Designing a nanobody against a bacterial Gfo/Idh/MocA-like oxidoreductase domain

A surface that mixes oily side chains with charged ones poses a chemical problem: a binder must cover the nonpolar parts without cutting any charge off from water or a partner. Such a site lies along the strands and loops of this target, the N-terminal domain of a bacterial Gfo/Idh/MocA-like oxidoreductase.

Target sequence: MKLRIGVIGTGAIGQEHMKRITNTLSKGKIVAVTDVNQAQAQAIVNALHLDATVYNDGHQLIQADDVDAIIVTSWGPTHEEFVLAAIQAGKPVFCEKPLATTAEGCKRIVNAEIEAGKLFVQVGYMRRYDPSYLALKKHS

Starting nanobody: QVQLQESGGGLVQAGGSLRLSCAASGNTDSILIMGWYRQAPGKEREFVAGILVDLTNYADSVKGRFTISRDNAKNTVYLQMNSLKPEDTAVYYCAARLRGSRDLYWGQGTQVTVSS

In silico complex, binder last:
């Protein structure tokens, strides 16, 4: 079973994750992408030869039935919005730093994760040091 | 639908080890996440560990002592519990989430008792 991944944000960091997933991960594939610049998102999908749908916005991507897990690499102030939406949708979410731009935002995310039962949710703002992410890369 | 069956619980002295197993049957190809919860007497069921493919996550109280692993060929998840403490005493439940569903499927639980 391959993990079906949606990527929110196609800036430099998002493109690096998309390349790593495409080139090195045997257990994951990108099926959905979105960016406020939809033309850029489509261009990246084409350049990387992905079989991926470009969505109009991150909430539509998070709700898609063919998306298992969410990676958030968009502009930092948008992180809380998408992370909370992913938690509410019961989907694992990995978010680049910062998790949120305020302490209150971070508390809201932690509380939502607890209420959803952490089994579904992994908020990964520290994921570059997480042995589990490195293990997924090694099996490529 | 999936069925989950835990095993490996028992009585152990503080500092000891146990390994729990959870065998899944039924529609196992649709299982996205598996994990462990525990419930001590008079307390709410709490998250212990979860595994998504090879990605793992742990409650802070068990990090460094517990290890979750998965054998996909056997449709089985394991919880290796080392350096056990009396506060780890609880019924341990296996849980699974299927692809495309928000519902958790639960095992019947296995008792772990850590004597001081």

Every structure and binding outcome here comes from computer prediction, and none from measurement. Residues are numbered sequentially along each chain, not by an antibody scheme. Each mutant is made from the incumbent, the best design so far, and compared with it. All substitutions are in the binder, whose three variable loops are called CDR1, CDR2 and CDR3.

1. What does R102Y do in CDR3, where Arg102 rests against the target's helical Ala89? Prediction: the substitution is tolerated, with no clear gain, and the incumbent stays. Tyr102 lies against target Gln88 and Ala116 instead, while a few contacts shift elsewhere. A positive charge seems dispensable here.

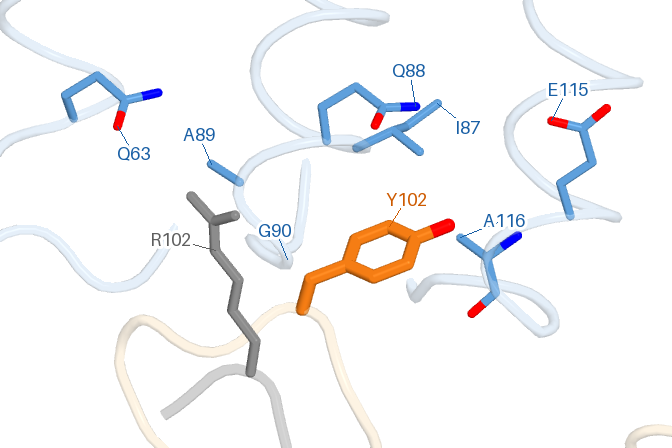
R102Y beside target Gln88, Ala89 and Ala116, with the old side chain gray, the new one orange and target residues blue. Only one of the repeated predictions is pictured each time, with dashes for its possible hydrogen bonds; the text counts only contacts that most of the models share.

2. How does L52D fare in CDR2, where Leu52 sits against the target's Leu3 and Pro92? Prediction: this is a far poorer predicted binder, with no reliable placement on the target. A carboxylate probably pays heavily for shedding water between nonpolar neighbours that offer nothing in return.

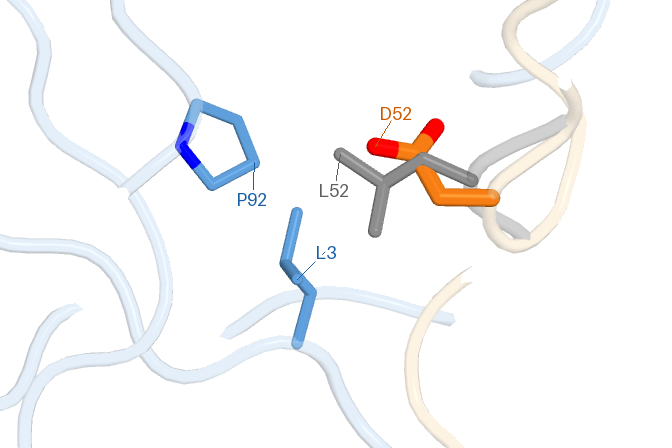
L52D, overlaid on the incumbent's pose, with target Leu3 and Pro92.

3. Ile33 in CDR1 touches the target's Pro92, Leu119 and Phe120, so what follows from I33Y? Prediction: the mutant scores below the incumbent, and its position on the target is uncertain. The neighbours are nonpolar, but a long ring ending in a hydroxyl may fit them less well than a compact branched chain.

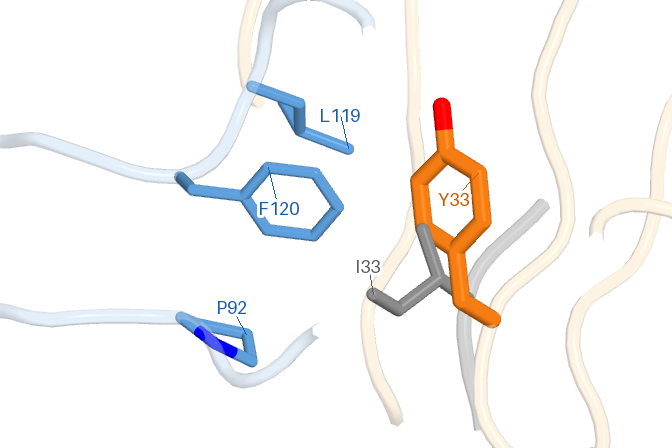
I33Y with target Pro92, Leu119 and Phe120.

4. What happens with N57F/L104H, given that Asn57 in CDR2 only grazes target Lys118 and Leu104 in CDR3 leans on target Leu119? Prediction: predicted affinity is lower, and no dependable complex emerges. Histidine may be a weaker partner for Leu119, or phenylalanine may suit position 57 badly; the pair cannot be separated.

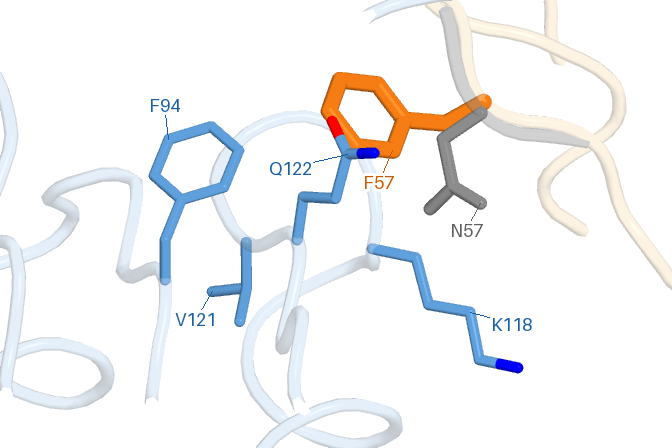
N57F, overlaid on the incumbent's pose, near target Phe94, Lys118, Val121 and Gln122.

5. Does moving a branch point matter, as L32I does in CDR1, where Leu32 contacts target Asp68? Prediction: the mutant scores level with the incumbent, which is kept. The binder shifts, bringing Ile32 onto target Leu3 and Pro92, and binder Asp54 trades its salt bridge with target Lys27 for one with Arg20. Gains and losses appear to cancel.

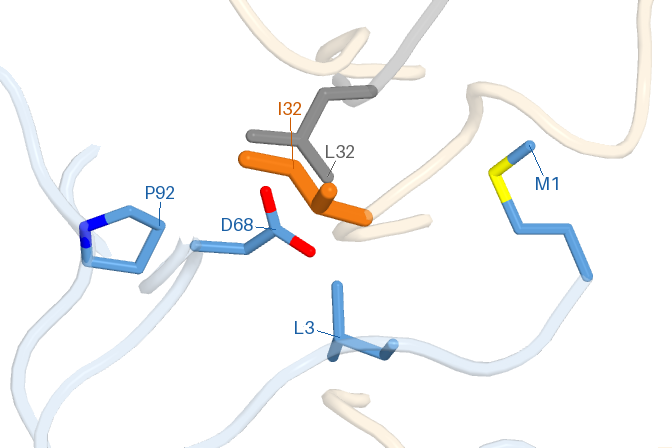
L32I with target Met1, Leu3, Asp68 and Pro92.

6. Arg99 in CDR3 forms a salt bridge with target Asp68, hydrogen-bonds to the Lys2 backbone and lies against Met1 and the like-charged Arg4, while Leu104 meets target Leu119. What does R99W/L104M bring? Prediction: the modelled interface deteriorates sharply, leaving no trustworthy pose. Tryptophan cannot supply the salt bridge, a plausible cause, although Met104 may share the blame.

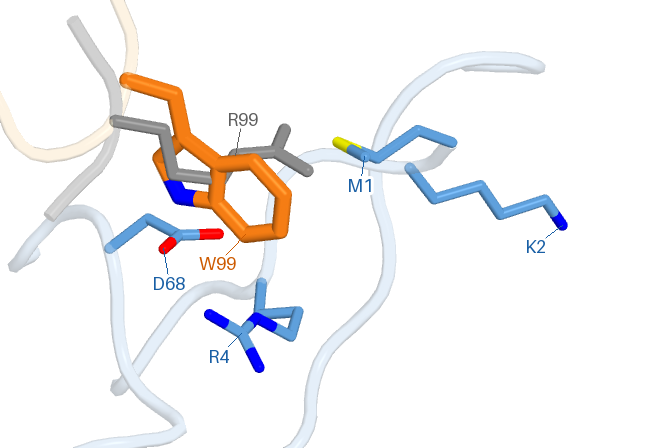
R99W with target Met1, Lys2, Arg4 and Asp68.

7. What about R99D alone, reversing the charge of a side chain that lies between the target's Arg4 and Asp68? Prediction: the substitution is predicted to be severely damaging, and the binder finds no convincing placement. Any attraction to Arg4 seems outweighed by losing arginine's reach and facing Asp68 with another acid.

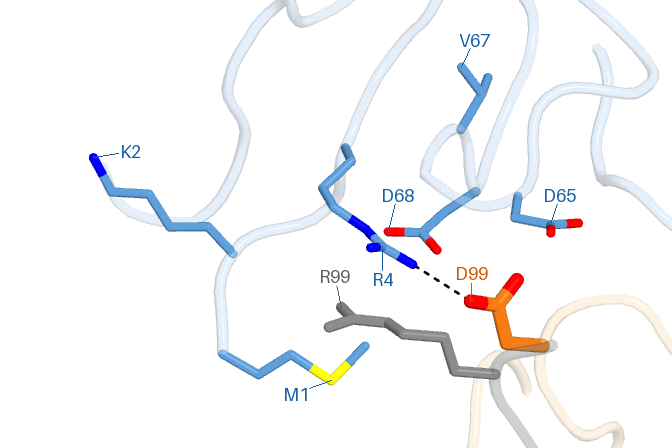
R99D with target Lys2, Arg4, Asp65 and Asp68.

8. How does I33F/V53Q/N57F compare, when Ile33 meets the target's Pro92, Leu119 and Phe120, Val53 in CDR2 meets Lys27, and Asn57 skims Lys118? Prediction: it scores far below the incumbent, without a settled pose. A ring at 33 echoes the result for I33Y, but any of the three substitutions could contribute.

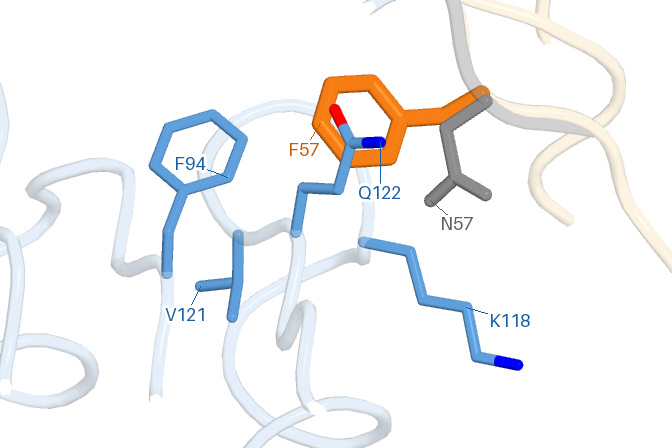
N57F from the triple mutant, overlaid on the incumbent's pose, near target Phe94, Lys118 and Gln122.

9. Leu55 in CDR2 just brushes Phe94 on a target strand, so what comes of L55W? Prediction: the mutant is a better predicted binder and becomes the incumbent. Trp55 lies against target Leu3 and Phe94, while binder Leu52 gains Phe94 and Val53 gains Leu3. The broad indole probably covers nonpolar surface that leucine can hardly reach.

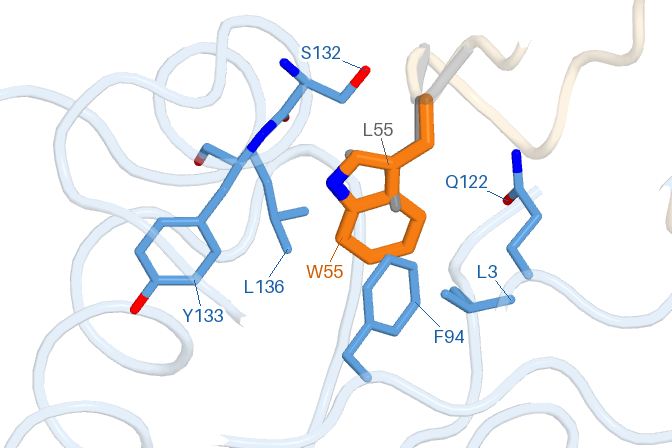
L55W with target Leu3, Phe94, Tyr133 and Leu136.

10. What is the effect of I33V/V53L/T56Q, where Ile33 touches the target's Pro92, Leu119 and Phe120, Val53 touches Leu3 and Lys27, and Thr56 in CDR2 lightly meets Gln122? Prediction: the modelled interface improves, and all three substitutions carry forward. Val33 gives up Phe120, while Leu53 and Gln56 keep their predecessors' partners. The binder shifts, so that Asp54 pairs with target Arg20 and Trp55 exchanges Leu3 for Ile71. The gain may come from this reseating, and no single substitution can claim it.

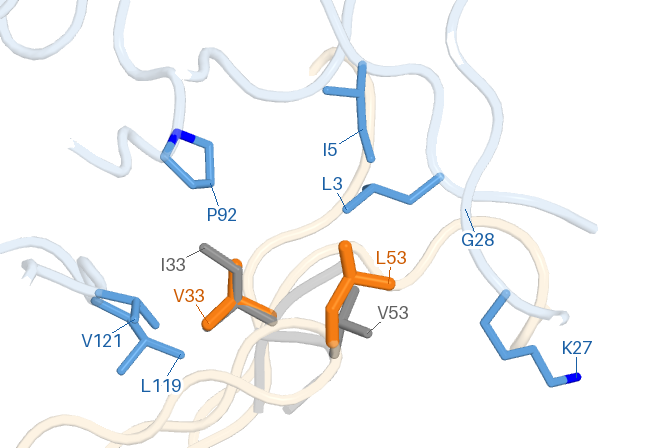
V53L and I33V, with the old binder overlaid on the new pose, among target Leu3, Lys27, Pro92 and Leu119.

11. Arg102 now only skirts the target's Gln88 and Ala89, so how does R102D fare? Prediction: predicted affinity falls, and the incumbent stands. Asp102 makes just a glancing contact with target Ala116, and binder Asn57 settles against Gln122. These contacts do not explain the decline, though a position that accepts tyrosine may be less suited to an acid.

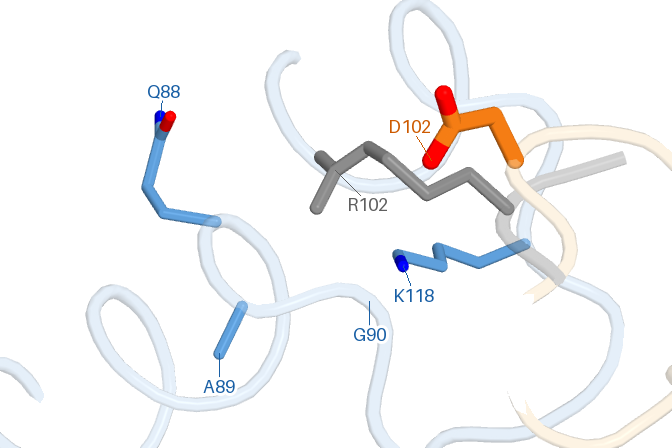
R102D near target Gln88, Ala89, Gly90 and Lys118.

12. What does V33L/G35A/R99F do, given that Val33 rests on target Pro92 and Leu119, Gly35 in CDR1 grazes Leu119, and Arg99 adjoins Arg4 and pairs with Asp68? Prediction: the combination is predicted to be very damaging, with no credible complex. Losing the salt bridge is again a likely cause, though added bulk at 33 and 35 could also matter.

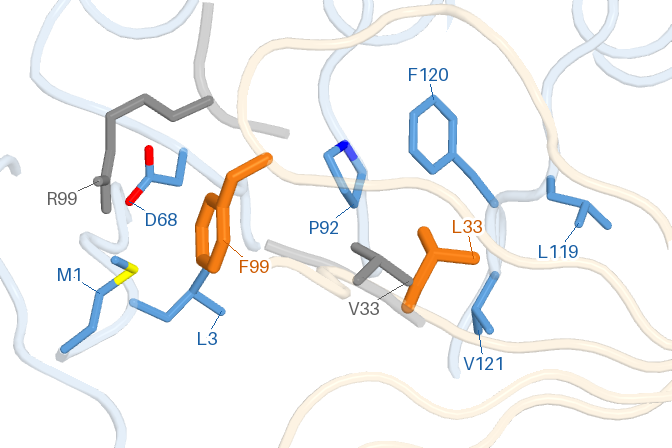
R99F and V33L with target Met1, Asp68, Pro92 and Leu119.

13. Leu32 contacts the target's Leu3 and Asp68, Val33 its Pro92 and Leu119, and Leu52 its Leu3 and Pro92. What if L32V/V33W/L52V redistributes their bulk? Prediction: the result is a poorer predicted binder. Val32 adds Pro92, but Trp33 hardly engages its neighbours, Val52 loses Leu3, and binder Leu53 and Phe47 lose Leu3 and Leu119 respectively. Shape seems to count as well as hydrophobicity, although the individual effects are unresolved.

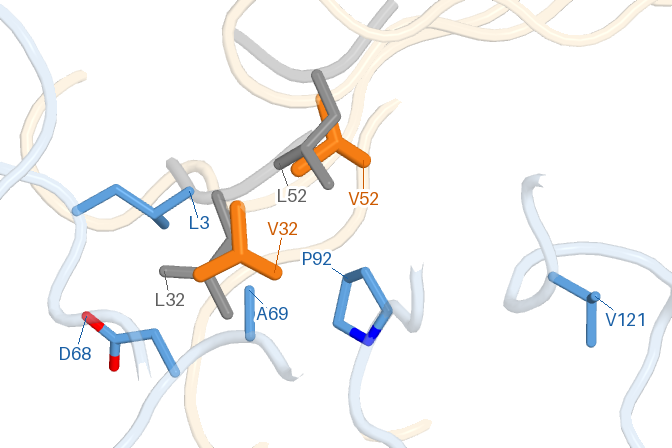
L32V and L52V with target Leu3, Asp68 and Pro92.

14. How does L52K behave, placing a long, flexible cation where Leu52 meets target Leu3 and Pro92? Prediction: the mutant scores well below the incumbent by a large margin and cannot be placed with confidence. Together with L52D, this suggests that the patch resists burying a charge of either sign.

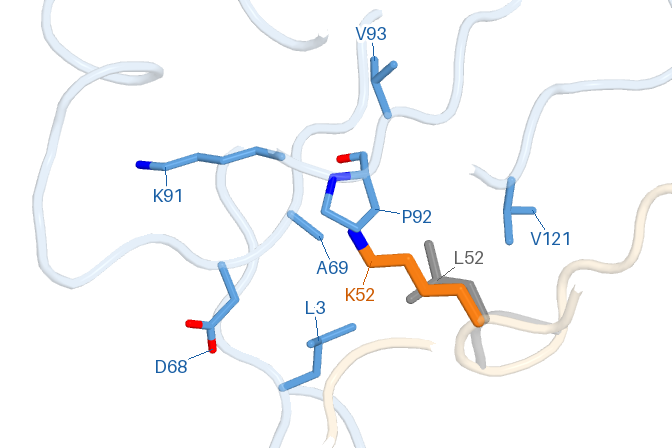
L52K, overlaid on the incumbent's pose, with target Leu3, Asp68 and Pro92.

15. What results from D29F/R99N, when Asp29 in CDR1 touches target Met1 and Arg99 lies by Arg4, paired with Asp68? Prediction: predicted affinity is much lower, and the pose is undetermined. Asparagine is polar but short and neutral, so it probably cannot stand in for arginine. The effect of Phe29 alone is unknown.

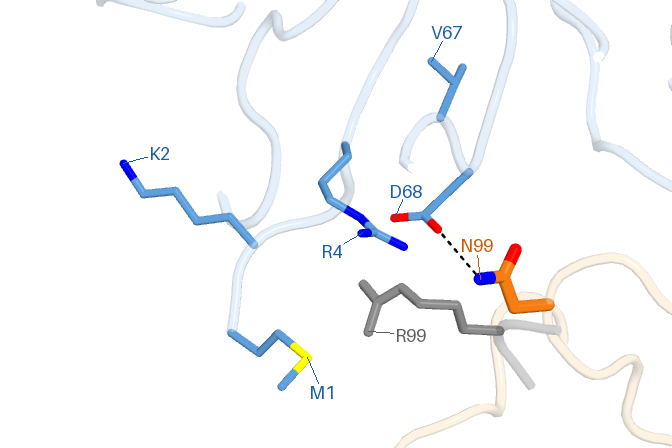
R99N with target Met1, Lys2, Arg4 and Asp68.

16. Val33 meets the target's Pro92 and Leu119, Leu53 its Leu3 and Lys27, and Trp55 its Ile71 and Phe94. Where does V33I/L53V/W55F rank, restoring two original residues and shrinking the ring? Prediction: the modelled interface deteriorates. Ile33 and Phe55 both reach target Phe120, but Phe55 loses Ile71, binder Leu32 loses Leu3, and the bridge from binder Asp54 to Arg20 disappears. The smaller ring, the reversions or both may be responsible.

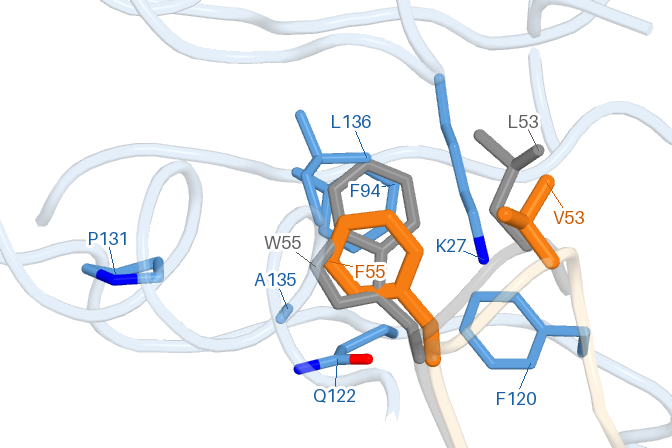
W55F and L53V, with the old binder overlaid on the new pose, near target Lys27, Phe94 and Phe120.

17. Asn57 sits loosely beside the target strand bearing Phe120, Val121 and Gln122, so what does the similarly shaped but charged N57D do? Prediction: the substitution is predicted to be advantageous, giving a new incumbent. Asp57 forms a salt bridge with target Lys118, hydrogen-bonds to the Val121 backbone and rests against Phe120. The binder shifts, moving Trp55 from Ile71 to Leu25 and breaking the Asp54 bridge to Arg20. A carboxylate probably suits this spot because both a cation and a backbone donor are within reach.

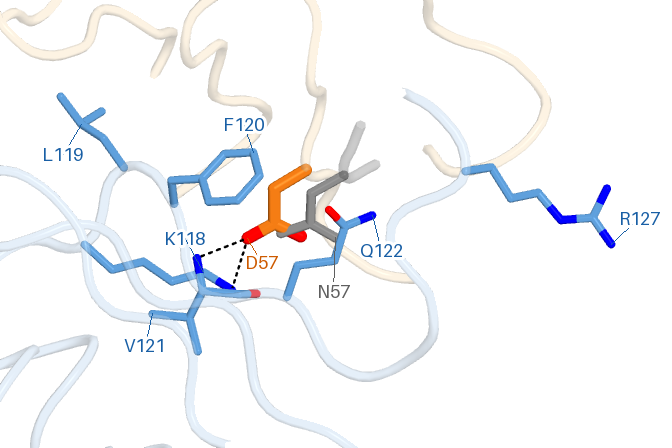
N57D with target Lys118, Phe120, Val121 and Gln122.

18. What does S101G/D103L change in CDR3, where neither Ser101 nor Asp103 has a lasting contact with the target? Prediction: the mutant scores above the incumbent and replaces it. Gly101 only brushes target Gly90 and Leu103 stays clear, while binder Asp57 gains packing and a hydrogen bond with Gln122. Direct contacts from the new residues do not explain the gain; altered loop shape or the removal of a negative charge might.

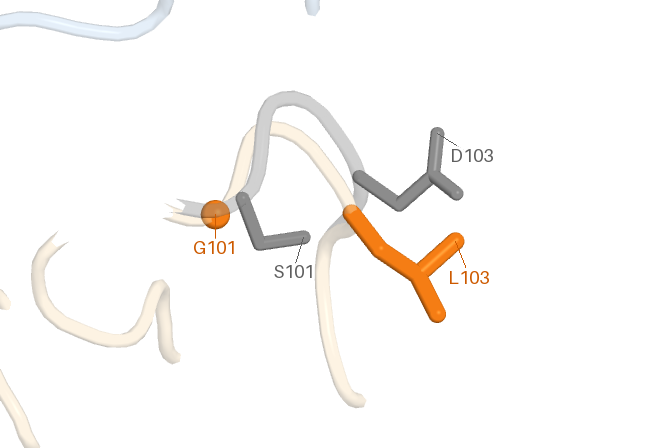
S101G and D103L, with no target residue close enough to be drawn.

This mutant is the best design overall, carrying I33V/V53L/L55W/T56Q/N57D/S101G/D103L. It is a far better predicted binder than the starting nanobody, and its interface is modelled with confidence.

Final nanobody: QVQLQESGGGLVQAGGSLRLSCAASGNTDSILVMGWYRQAPGKEREFVAGILLDWQDYADSVKGRFTISRDNAKNTVYLQMNSLKPEDTAVYYCAARLRGGRLLYWGQGTQVTVSS

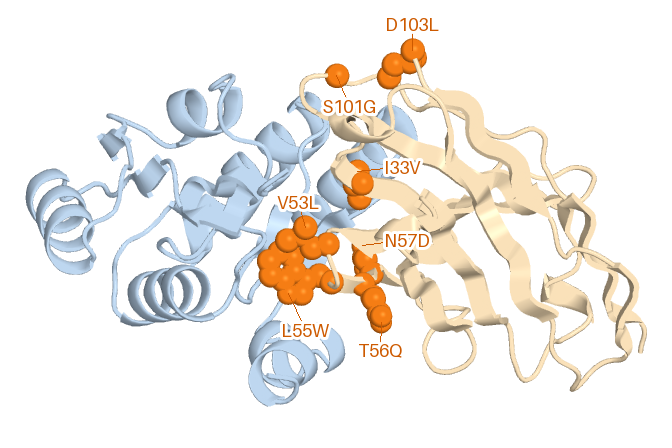
The whole final complex, with the target pale blue, the binder pale orange and the side chains that differ from the start as orange spheres.

What does this target want from a binder? The predictions favor a nonpolar centre over the target's Leu3, Leu25, Pro92, Phe94, Leu119 and Phe120. On the binder, that means leucine at 52, tryptophan at 55 and a compact branched residue at 33, supported by aliphatic side chains at 32 and 53. Binder Leu104 and the framework residues Tyr37 and Phe47 also cover target Leu119.

Around that centre, the predictions favor matched charges: binder Arg99 facing target Asp68 and the Lys2 backbone, and binder Asp57 facing target Lys118, Gln122 and the Val121 backbone. Gly101 and Leu103 are favored as a pair, for unclear reasons, and position 102 accepts arginine or tyrosine.

The predictions argue against either charge at 52, an acid at 102 and aromatic rings at 33. They also argue against replacing Arg99, since every mutant lacking it is a far poorer predicted binder, although only R99D tests that position alone.